Mutating a helical minibinder against a Massilia phosphatase

A proline at the start of a helix marks this binding site on the target, a TIGR01244 family phosphatase from Massilia. A glycine-containing loop leads up to it, and another helix nearby presents leucines among polar side chains.

Target sequence: MNIRYLDKEFAIAPQVAPGALPNLRDAGIATIICNRPDGEGNDQPSFAEVAEEARRHGVVAHYLPVVPGKITPRDVEAFAAIIADAPKPVLAYCRTGLRAETLWQLSDGLRQRGQSMAKGKA

Starting design, a minibinder of 70 residues: SESSEEESEEQRRELMEWLREIRKNNKKKMKELIKQAKGASGAEREAIMEEIRMLEELMIMIESVLARLQ

Predicted complex (target, then binder):
């Protein structure tokens, strides 16, 4: 599995197989976000299958499906909100990682606003 | 090294193309919402207007990322 870190505590990857969850946990991943709608590919594990294995290994799993080319404002806000509250590091995935990367880039301002508030209080 | 640089360039181009498609689709959605808002009132209109504001914010984010990647 090809994991690419875009930040100290955030990475993207192509499709996560349920069997990869022990390795993700051993690598320190605490949260996964699935950006790939169920039923998109023939060999695609369902989110439910991935999430059950995540649960078994103490990894938090979120389902935030994004149809290619159709990211909405709600998707960007939800993505930022999940990351703000999630145990870190976070791994987001879709078929190739592109949707996850796009959500990360689009959510930058929202995530920085939250970071600035926390930093200012400390 | 050269393989890593070529991957970064390809990833940048794919991200830009995808952002342009999102921009196109969201412009279409915004036009639909503006039309719907004209025919709505009360809580329904308020919800539509909020969605329009959210789309405007997203369009600004898209333009900012596109400008940075270029």
């Amino acid at each position: 599995m090809n994991i690419r870190y875009l930040d100290k505590e955030f990475a993207i990857a192509p499709q996560v197989a349920p069997g990869a969850l022990p390795n993700l946990r051993d690598a320190g991943i605490a949260t996964i976000i699935c950006n790939r709608p169920d039923g998109e590919g023939n060999d695609q594990p369902s989110f439910a299958e991935v999430a059950e294995e995540a649960r078994r290994h103490g990894v938090v799993a979120h389902y935030l499906p994004v149809v290619p080319g159709k990211i909405t404002p709600r998707d960007v806000e939800a993505f930022a909100a999940i990351i703000a509250d999630a145990p870190k590091p976070v791994l987001a995935y879709c078929r190739t990682g592109l949707r996850a990367e796009t959500l990360w880039q689009l959510s930058d301002g929202l995530r920085q606003r939250g970071q600035s508030m926390a930093k200012g209080k400390a | 090294s050269e393989s890593s640089e070529e991957e970064s360039e390809e990833q940048r181009r794919e991200l830009m193309e995808w952002l342009r498609e999102i921009r196109k689709n969201n412009k279409k959605k915004m036009k639909e919402l503006i039309k719907q808002a004209k025919g709505a009132s009360g809580a329904e209109r308020e919800a539509i207007m909020e969605e329009i504001r959210m789309l405007e914010e997203l369009m600004i984010m898209i333009e900012s990322v596109l400008a940075r990647l270029q």

In the starting complex, the binder's first helix lies against the target's loop around Gly69 and its helical residues Leu98, Thr102 and Leu106. The second helix meets the target around Pro73, Gln105 and Leu106. All structures and effects described here are computed, not measured. Each variant makes one mutation in the binder and is compared with the running best.

What happens when Leu55, in the second helix, is mutated to His?

Prediction: The variant ranks far better and becomes the running best. Leucine and histidine both rest against the target's Pro73, so the contacts do not explain the gain. The position may simply be a poor setting for a branched, purely aliphatic side chain.

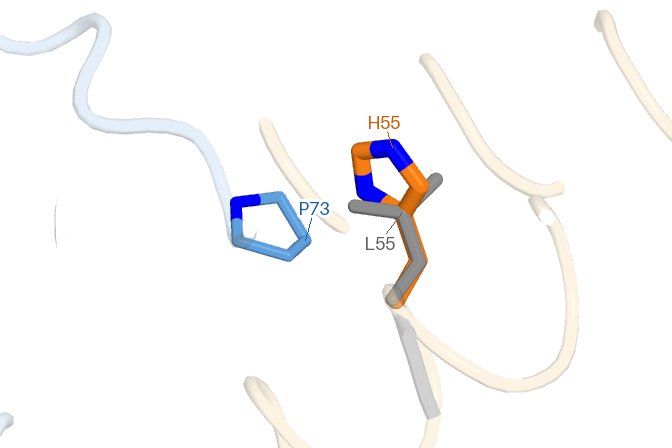
Leu55 to His beside the target's Pro73, with the old side chain in gray, the new one in orange and the target in blue. The close-ups each come from a single predicted structure, whose polar contacts are dashed; the text goes by what most predictions agree on, which may be fewer bonds.

With His55 in place, how does Trp18 to Glu in the first helix fare?

Prediction: This mutation is predicted to stabilize the complex greatly, and it is carried forward with His55. Tryptophan lies against the target's Pro68, Gly69, Leu98, Arg99 and Thr102. Glutamate gives up Arg99, keeps Pro68, Leu98 and Thr102, and forms a hydrogen bond to the backbone of Gly69. The binder's Glu14 now reaches target Leu98, and its Leu19 reaches target Thr102. A plausible reading is that the carboxylate anchors the loop, while removing the bulky ring lets the helix settle closer.

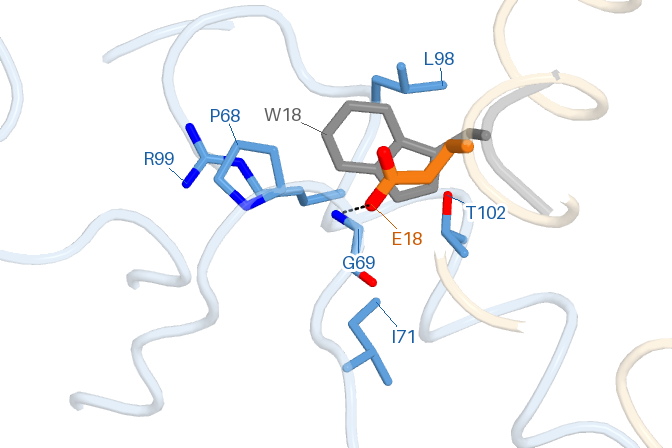
Trp18 to Glu among the target's Pro68, Gly69, Ile71, Leu98, Arg99 and Thr102.

What does Met54 to Asp do in the second helix?

Prediction: It ranks about the same, so Met54 stays. Methionine touches the target's Pro73 and Arg74, whereas the shorter aspartate touches only Pro73 and forms no salt bridge with the arginine. The Arg74 contact appears dispensable.

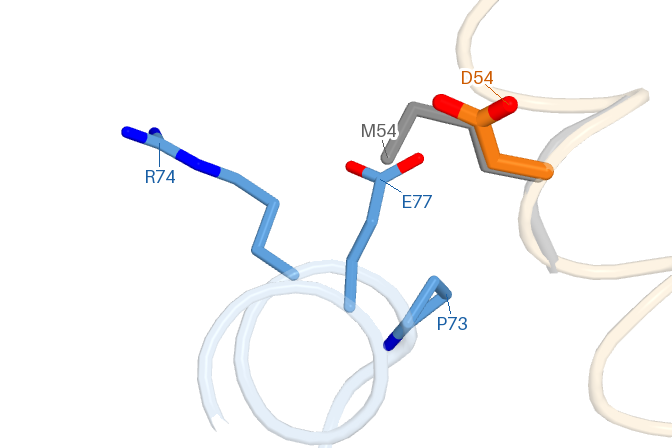
Met54 to Asp with the target's Pro73, Arg74 and Glu77.

How does shortening an acidic side chain in the second helix, Glu51 to Asp, affect the design?

Prediction: By the model, the variant is about as likely to bind, and it is not kept. Glutamate has no consistent partner on the target, while aspartate forms a salt bridge with target Arg74. Such pairs often yield little when water competes for both charges, which may be the case here.

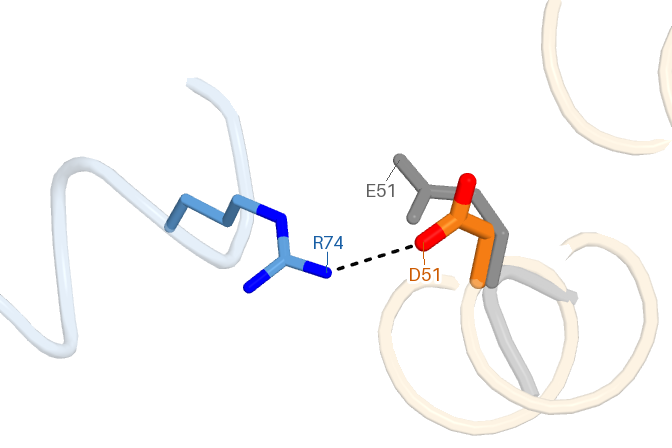
Glu51 to Asp with the target's Arg74.

What follows from Ile22 to Val in the first helix?

Prediction: The mutation is predicted to be tolerated without benefit, and Ile22 remains. Both side chains sit against Gly69 and Ile71 of the target's loop. Valine is one carbon smaller but similarly branched and nonpolar, which seems sufficient.

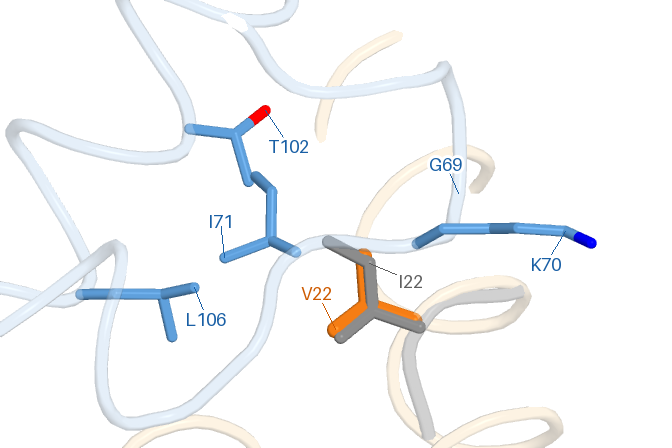
Ile22 to Val near the target's Gly69, Lys70, Ile71, Thr102 and Leu106.

What if the first helix loses a charge through Glu21 to Ile?

Prediction: No real change in rank results, so Glu21 is retained. Either residue touches the target's Gly69. Glycine offers no side chain to pair with, which may be why an acidic and a hydrophobic neighbor serve equally well.

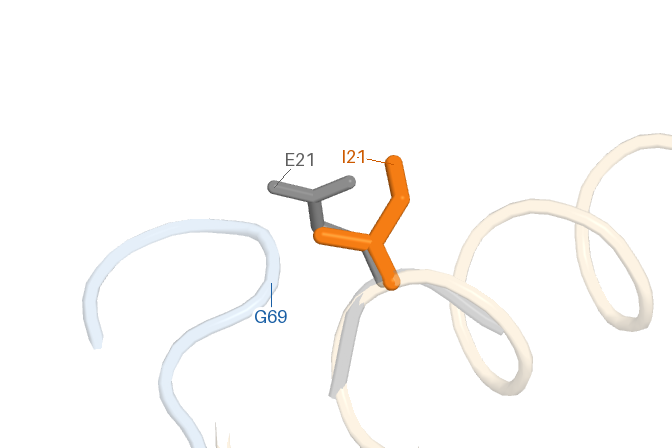
Glu21 to Ile beside the target's Gly69.

How does His55 to Arg in the second helix compare with the running best?

Prediction: The two rank about level, and His55 stays. Arginine lies against the target's Pro73 just as histidine does. The earlier gain at this position therefore seems not to require the imidazole ring itself.

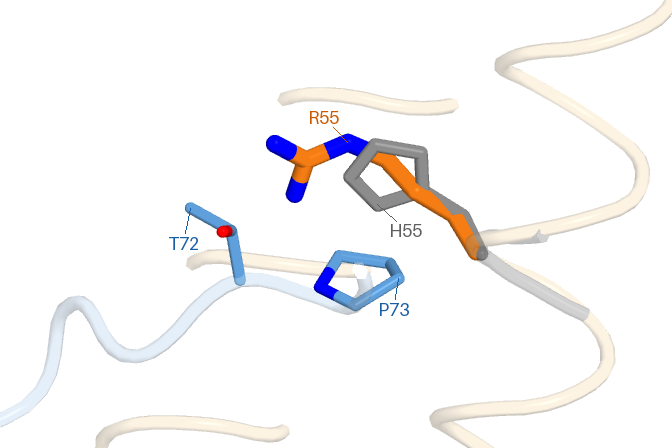
His55 to Arg with the target's Thr72 and Pro73.

What is the effect of Glu14 to His in the first helix?

Prediction: It is expected neither to help nor to hurt, and Glu14 is kept. Histidine takes over glutamate's contact with the target's Leu98. A leucine side chain makes no hydrogen bonds, so this contact probably depends little on charge.

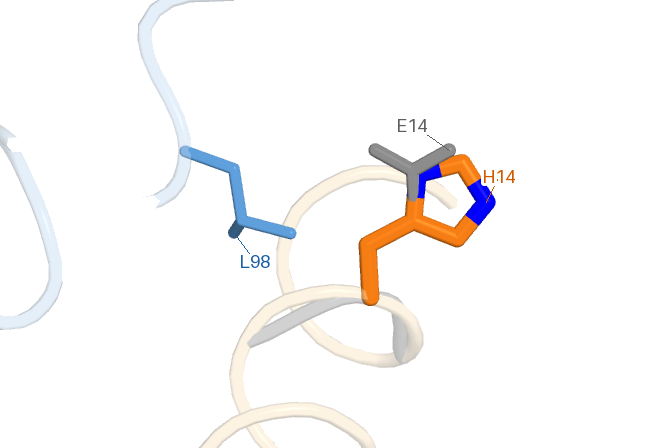
Glu14 to His beside the target's Leu98.

Near the start of the first helix, what comes of Gln11 to Met?

Prediction: The modelled stability of the complex is essentially unchanged, and the mutation is set aside. Glutamine only grazes the target's Arg4, and methionine instead brushes its Glu101. Neither appears engaged enough to matter.

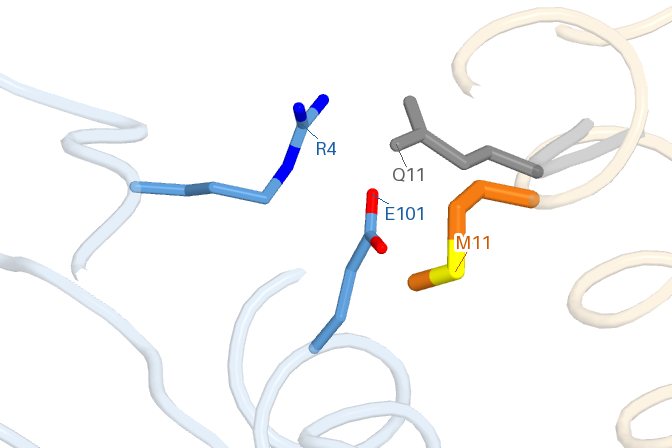
Gln11 to Met with the target's Arg4 and Glu101.

At the same position, what does Gln11 to Ala do?

Prediction: This variant also ranks about the same, leaving Gln11 in place. Alanine has the same faint contact with the target's Arg4 as glutamine. Since most of the side chain can go without consequence, the position likely lies at the margin of the interface.

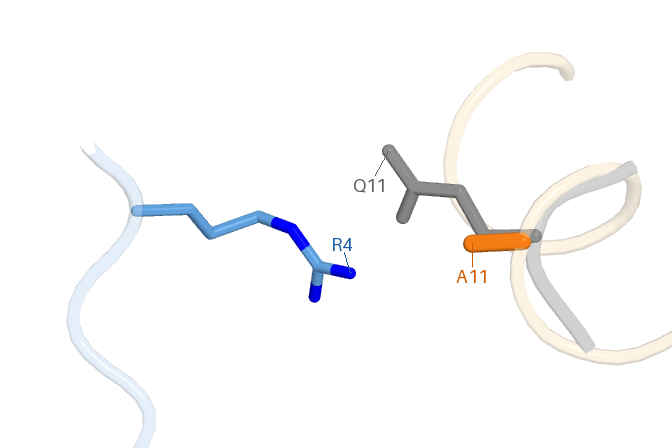
Gln11 to Ala with the target's Arg4.

How does the design respond to Leu19 to Phe in the first helix?

Prediction: The mutation is predicted to destabilize the complex, so Leu19 stays. Leucine fits against the target's Thr102 and Leu106, and phenylalanine adds Gln105 to these. The binder's second helix changes too: Ile62 and Val65 lose target Leu106, and Met61 moves from target Leu110 to Leu106. The larger ring probably crowds a patch that both binder helices share, gaining a contact at its neighbors' expense.

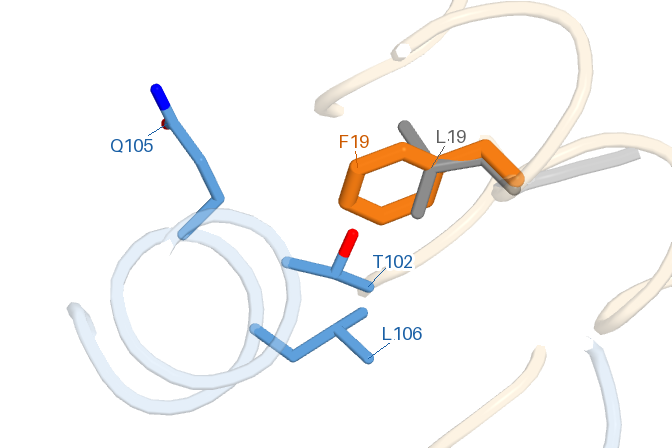
Leu19 to Phe among the target's Thr102, Gln105 and Leu106.

What happens with His55 to Trp in the second helix?

Prediction: Tryptophan is predicted to be tolerated but not advantageous, and His55 remains. It keeps histidine's contact with the target's Pro73 and extends to Thr72. Histidine, arginine and tryptophan all carry a flat, nitrogen-containing group that leucine lacks, which may suit the surface around the proline.

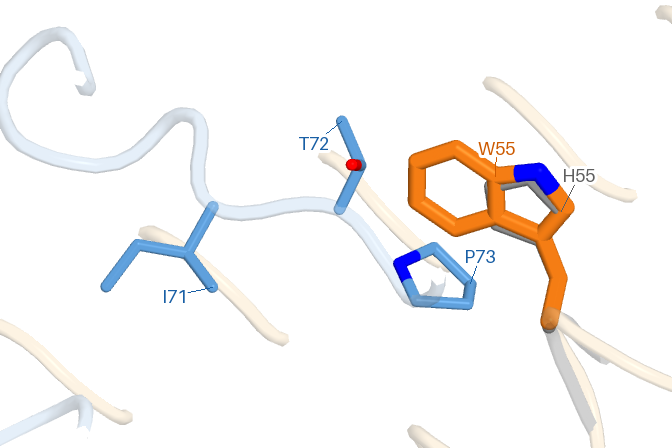
His55 to Trp with the target's Ile71, Thr72 and Pro73.

What does adding a charge to the first helix with Asn25 to Asp do?

Prediction: The ranking hardly moves, and Asn25 is kept. Asparagine hydrogen bonds to the backbone of the target's Gly69, whereas aspartate forms a salt bridge with its Lys70. The binder's Glu21 also loses touch with Gly69. The new ion pair may roughly repay what is lost.

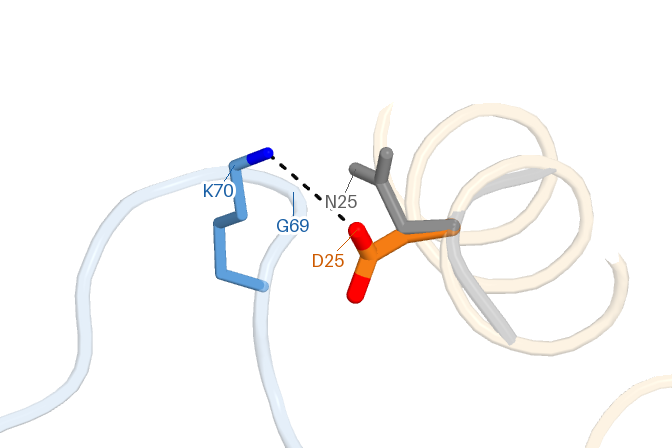
Asn25 to Asp beside the target's Gly69 and Lys70.

How does trimming Met61 to Ala in the second helix turn out?

Prediction: Binding is about as likely as before, by the model, and Met61 stays. Methionine rests on the target's Leu110, while alanine only skims its Leu106, and the binder's Val65 loses contact with that same Leu106. Reaching Leu110 seems to contribute little.

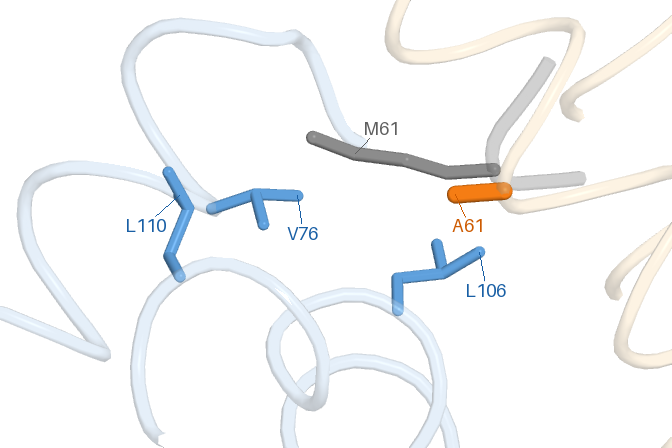
Met61 to Ala with the target's Val76, Leu106 and Leu110.

Back in the first helix, what is the result of Asn25 to Glu?

Prediction: Its expected effect is neutral, so the running best is unchanged. Like aspartate, glutamate trades the hydrogen bond to target Gly69 for a salt bridge with target Lys70, and the binder's Glu21 again leaves Gly69. Either way of engaging the loop appears adequate, whichever acid is used.

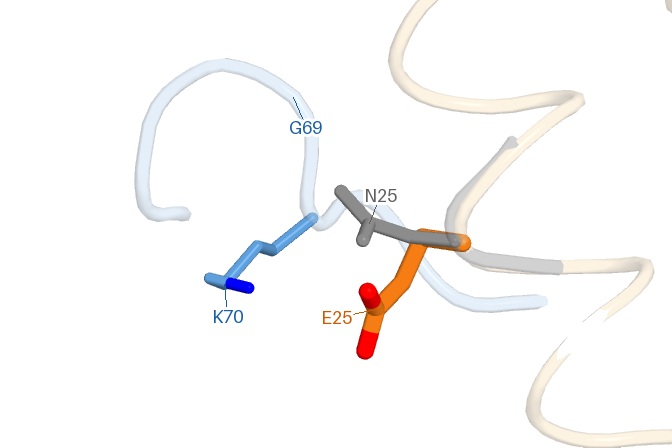
Asn25 to Glu beside the target's Gly69 and Lys70.

Where does Met54 to Glu, in the second helix, leave the design?

Prediction: It ranks alongside the running best and is not adopted. Glutamate preserves methionine's contact with the target's Pro73 and turns the Arg74 contact into a salt bridge, but it also comes close to the target's negatively charged Glu77. Attraction and repulsion may cancel.

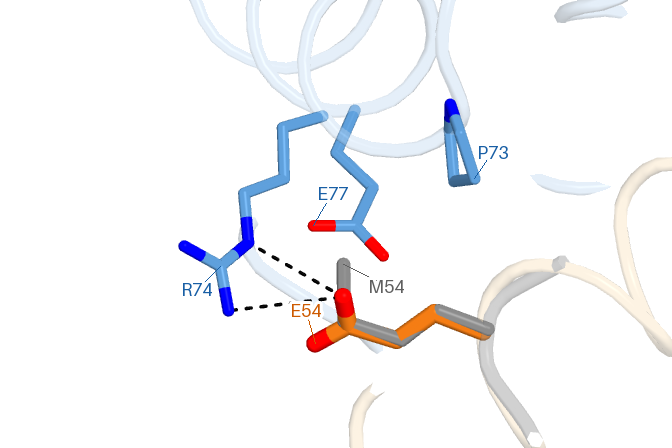
Met54 to Glu with the target's Pro73, Arg74 and Glu77.

Toward the end of the second helix, what does Val65 to Ile change?

Prediction: The complex is predicted to be about as stable, and Val65 remains. Both residues touch the target's Gln105 and Leu106. Elsewhere, binder Met61 shifts from target Leu110 to Leu106, binder Ile62 loses Leu106, and binder Leu15 loses target Glu101. The interface seems to absorb the extra carbon by rearranging. Some of these shifts also accompany Phe19, so those alone are unlikely to explain that variant's lower rank.

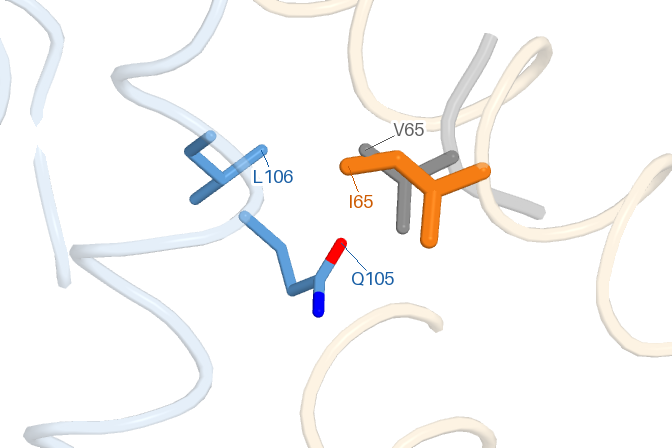
Val65 to Ile with the target's Gln105 and Leu106.

How does Glu14 to Tyr in the first helix fare?

Prediction: Neither gain nor loss is expected, and Glu14 stays. Tyrosine meets the target's Leu98, as glutamate does, and finds no further partner despite its size. With histidine also accepted, this position looks permissive.

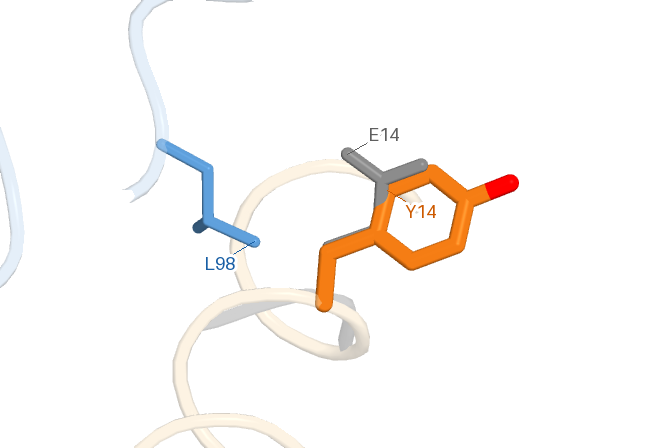
Glu14 to Tyr beside the target's Leu98.

What is the effect of Leu58 to Asn in the second helix?

Prediction: The mutation is predicted to be severely damaging, and Leu58 is retained. Leucine touches the target's Thr72, Pro73 and Leu106, spanning the two sides of the site. With asparagine the model cannot place the binder reliably, so the new contacts are unknown. A likely cause is that a polar amide, though similar in size, cannot replace leucine's hydrophobic packing and is costly to bury.

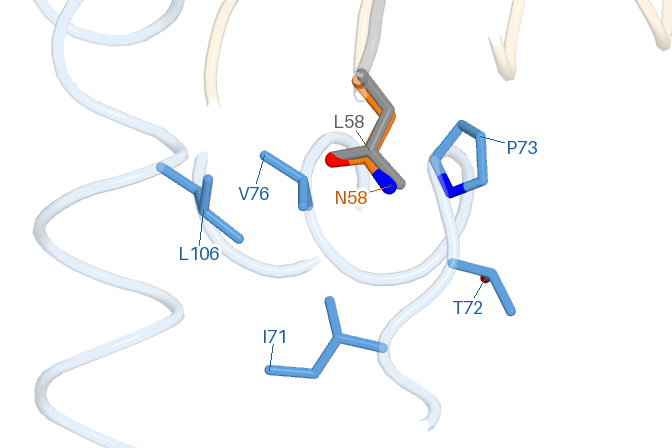
Leu58 to Asn, overlaid on the earlier design's pose, with the target's Ile71, Thr72, Pro73, Val76 and Leu106.

The best design overall carries Leu55 to His and Trp18 to Glu. It ranks far better than the starting design, and its interface is predicted with confidence.

Final sequence: SESSEEESEEQRRELMEELREIRKNNKKKMKELIKQAKGASGAEREAIMEEIRMHEELMIMIESVLARLQ

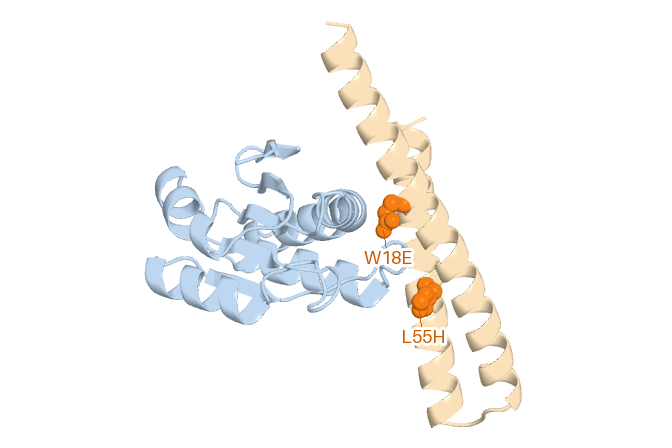
The whole final complex, with the target in pale blue, the binder in pale orange and the mutated side chains, Glu18 and His55, as orange spheres.

Against this target, the predictions favor a binder with a well-fitted hydrophobic center and polar contacts to the loop. At the center, they favor leucine at binder position 58, between the target's Pro73 and Leu106, and leucine at position 19, against its Thr102 and Leu106. At position 18 they strongly prefer glutamate, which hydrogen bonds to the backbone of target Gly69. At position 55, against target Pro73, they favor histidine, with arginine and tryptophan doing about as well.

The surrounding binder positions allow more freedom. Position 22 accepts isoleucine or valine, position 25 accepts asparagine or an acid, and the mutations tried at 11, 14, 21, 51, 54, 61 and 65 make little difference. New salt bridges to the target's Lys70 or Arg74 bring no predicted gain. The choices to avoid, by these predictions, are tryptophan at 18, leucine at 55, a bulky ring such as phenylalanine at 19, and a polar side chain such as asparagine at 58.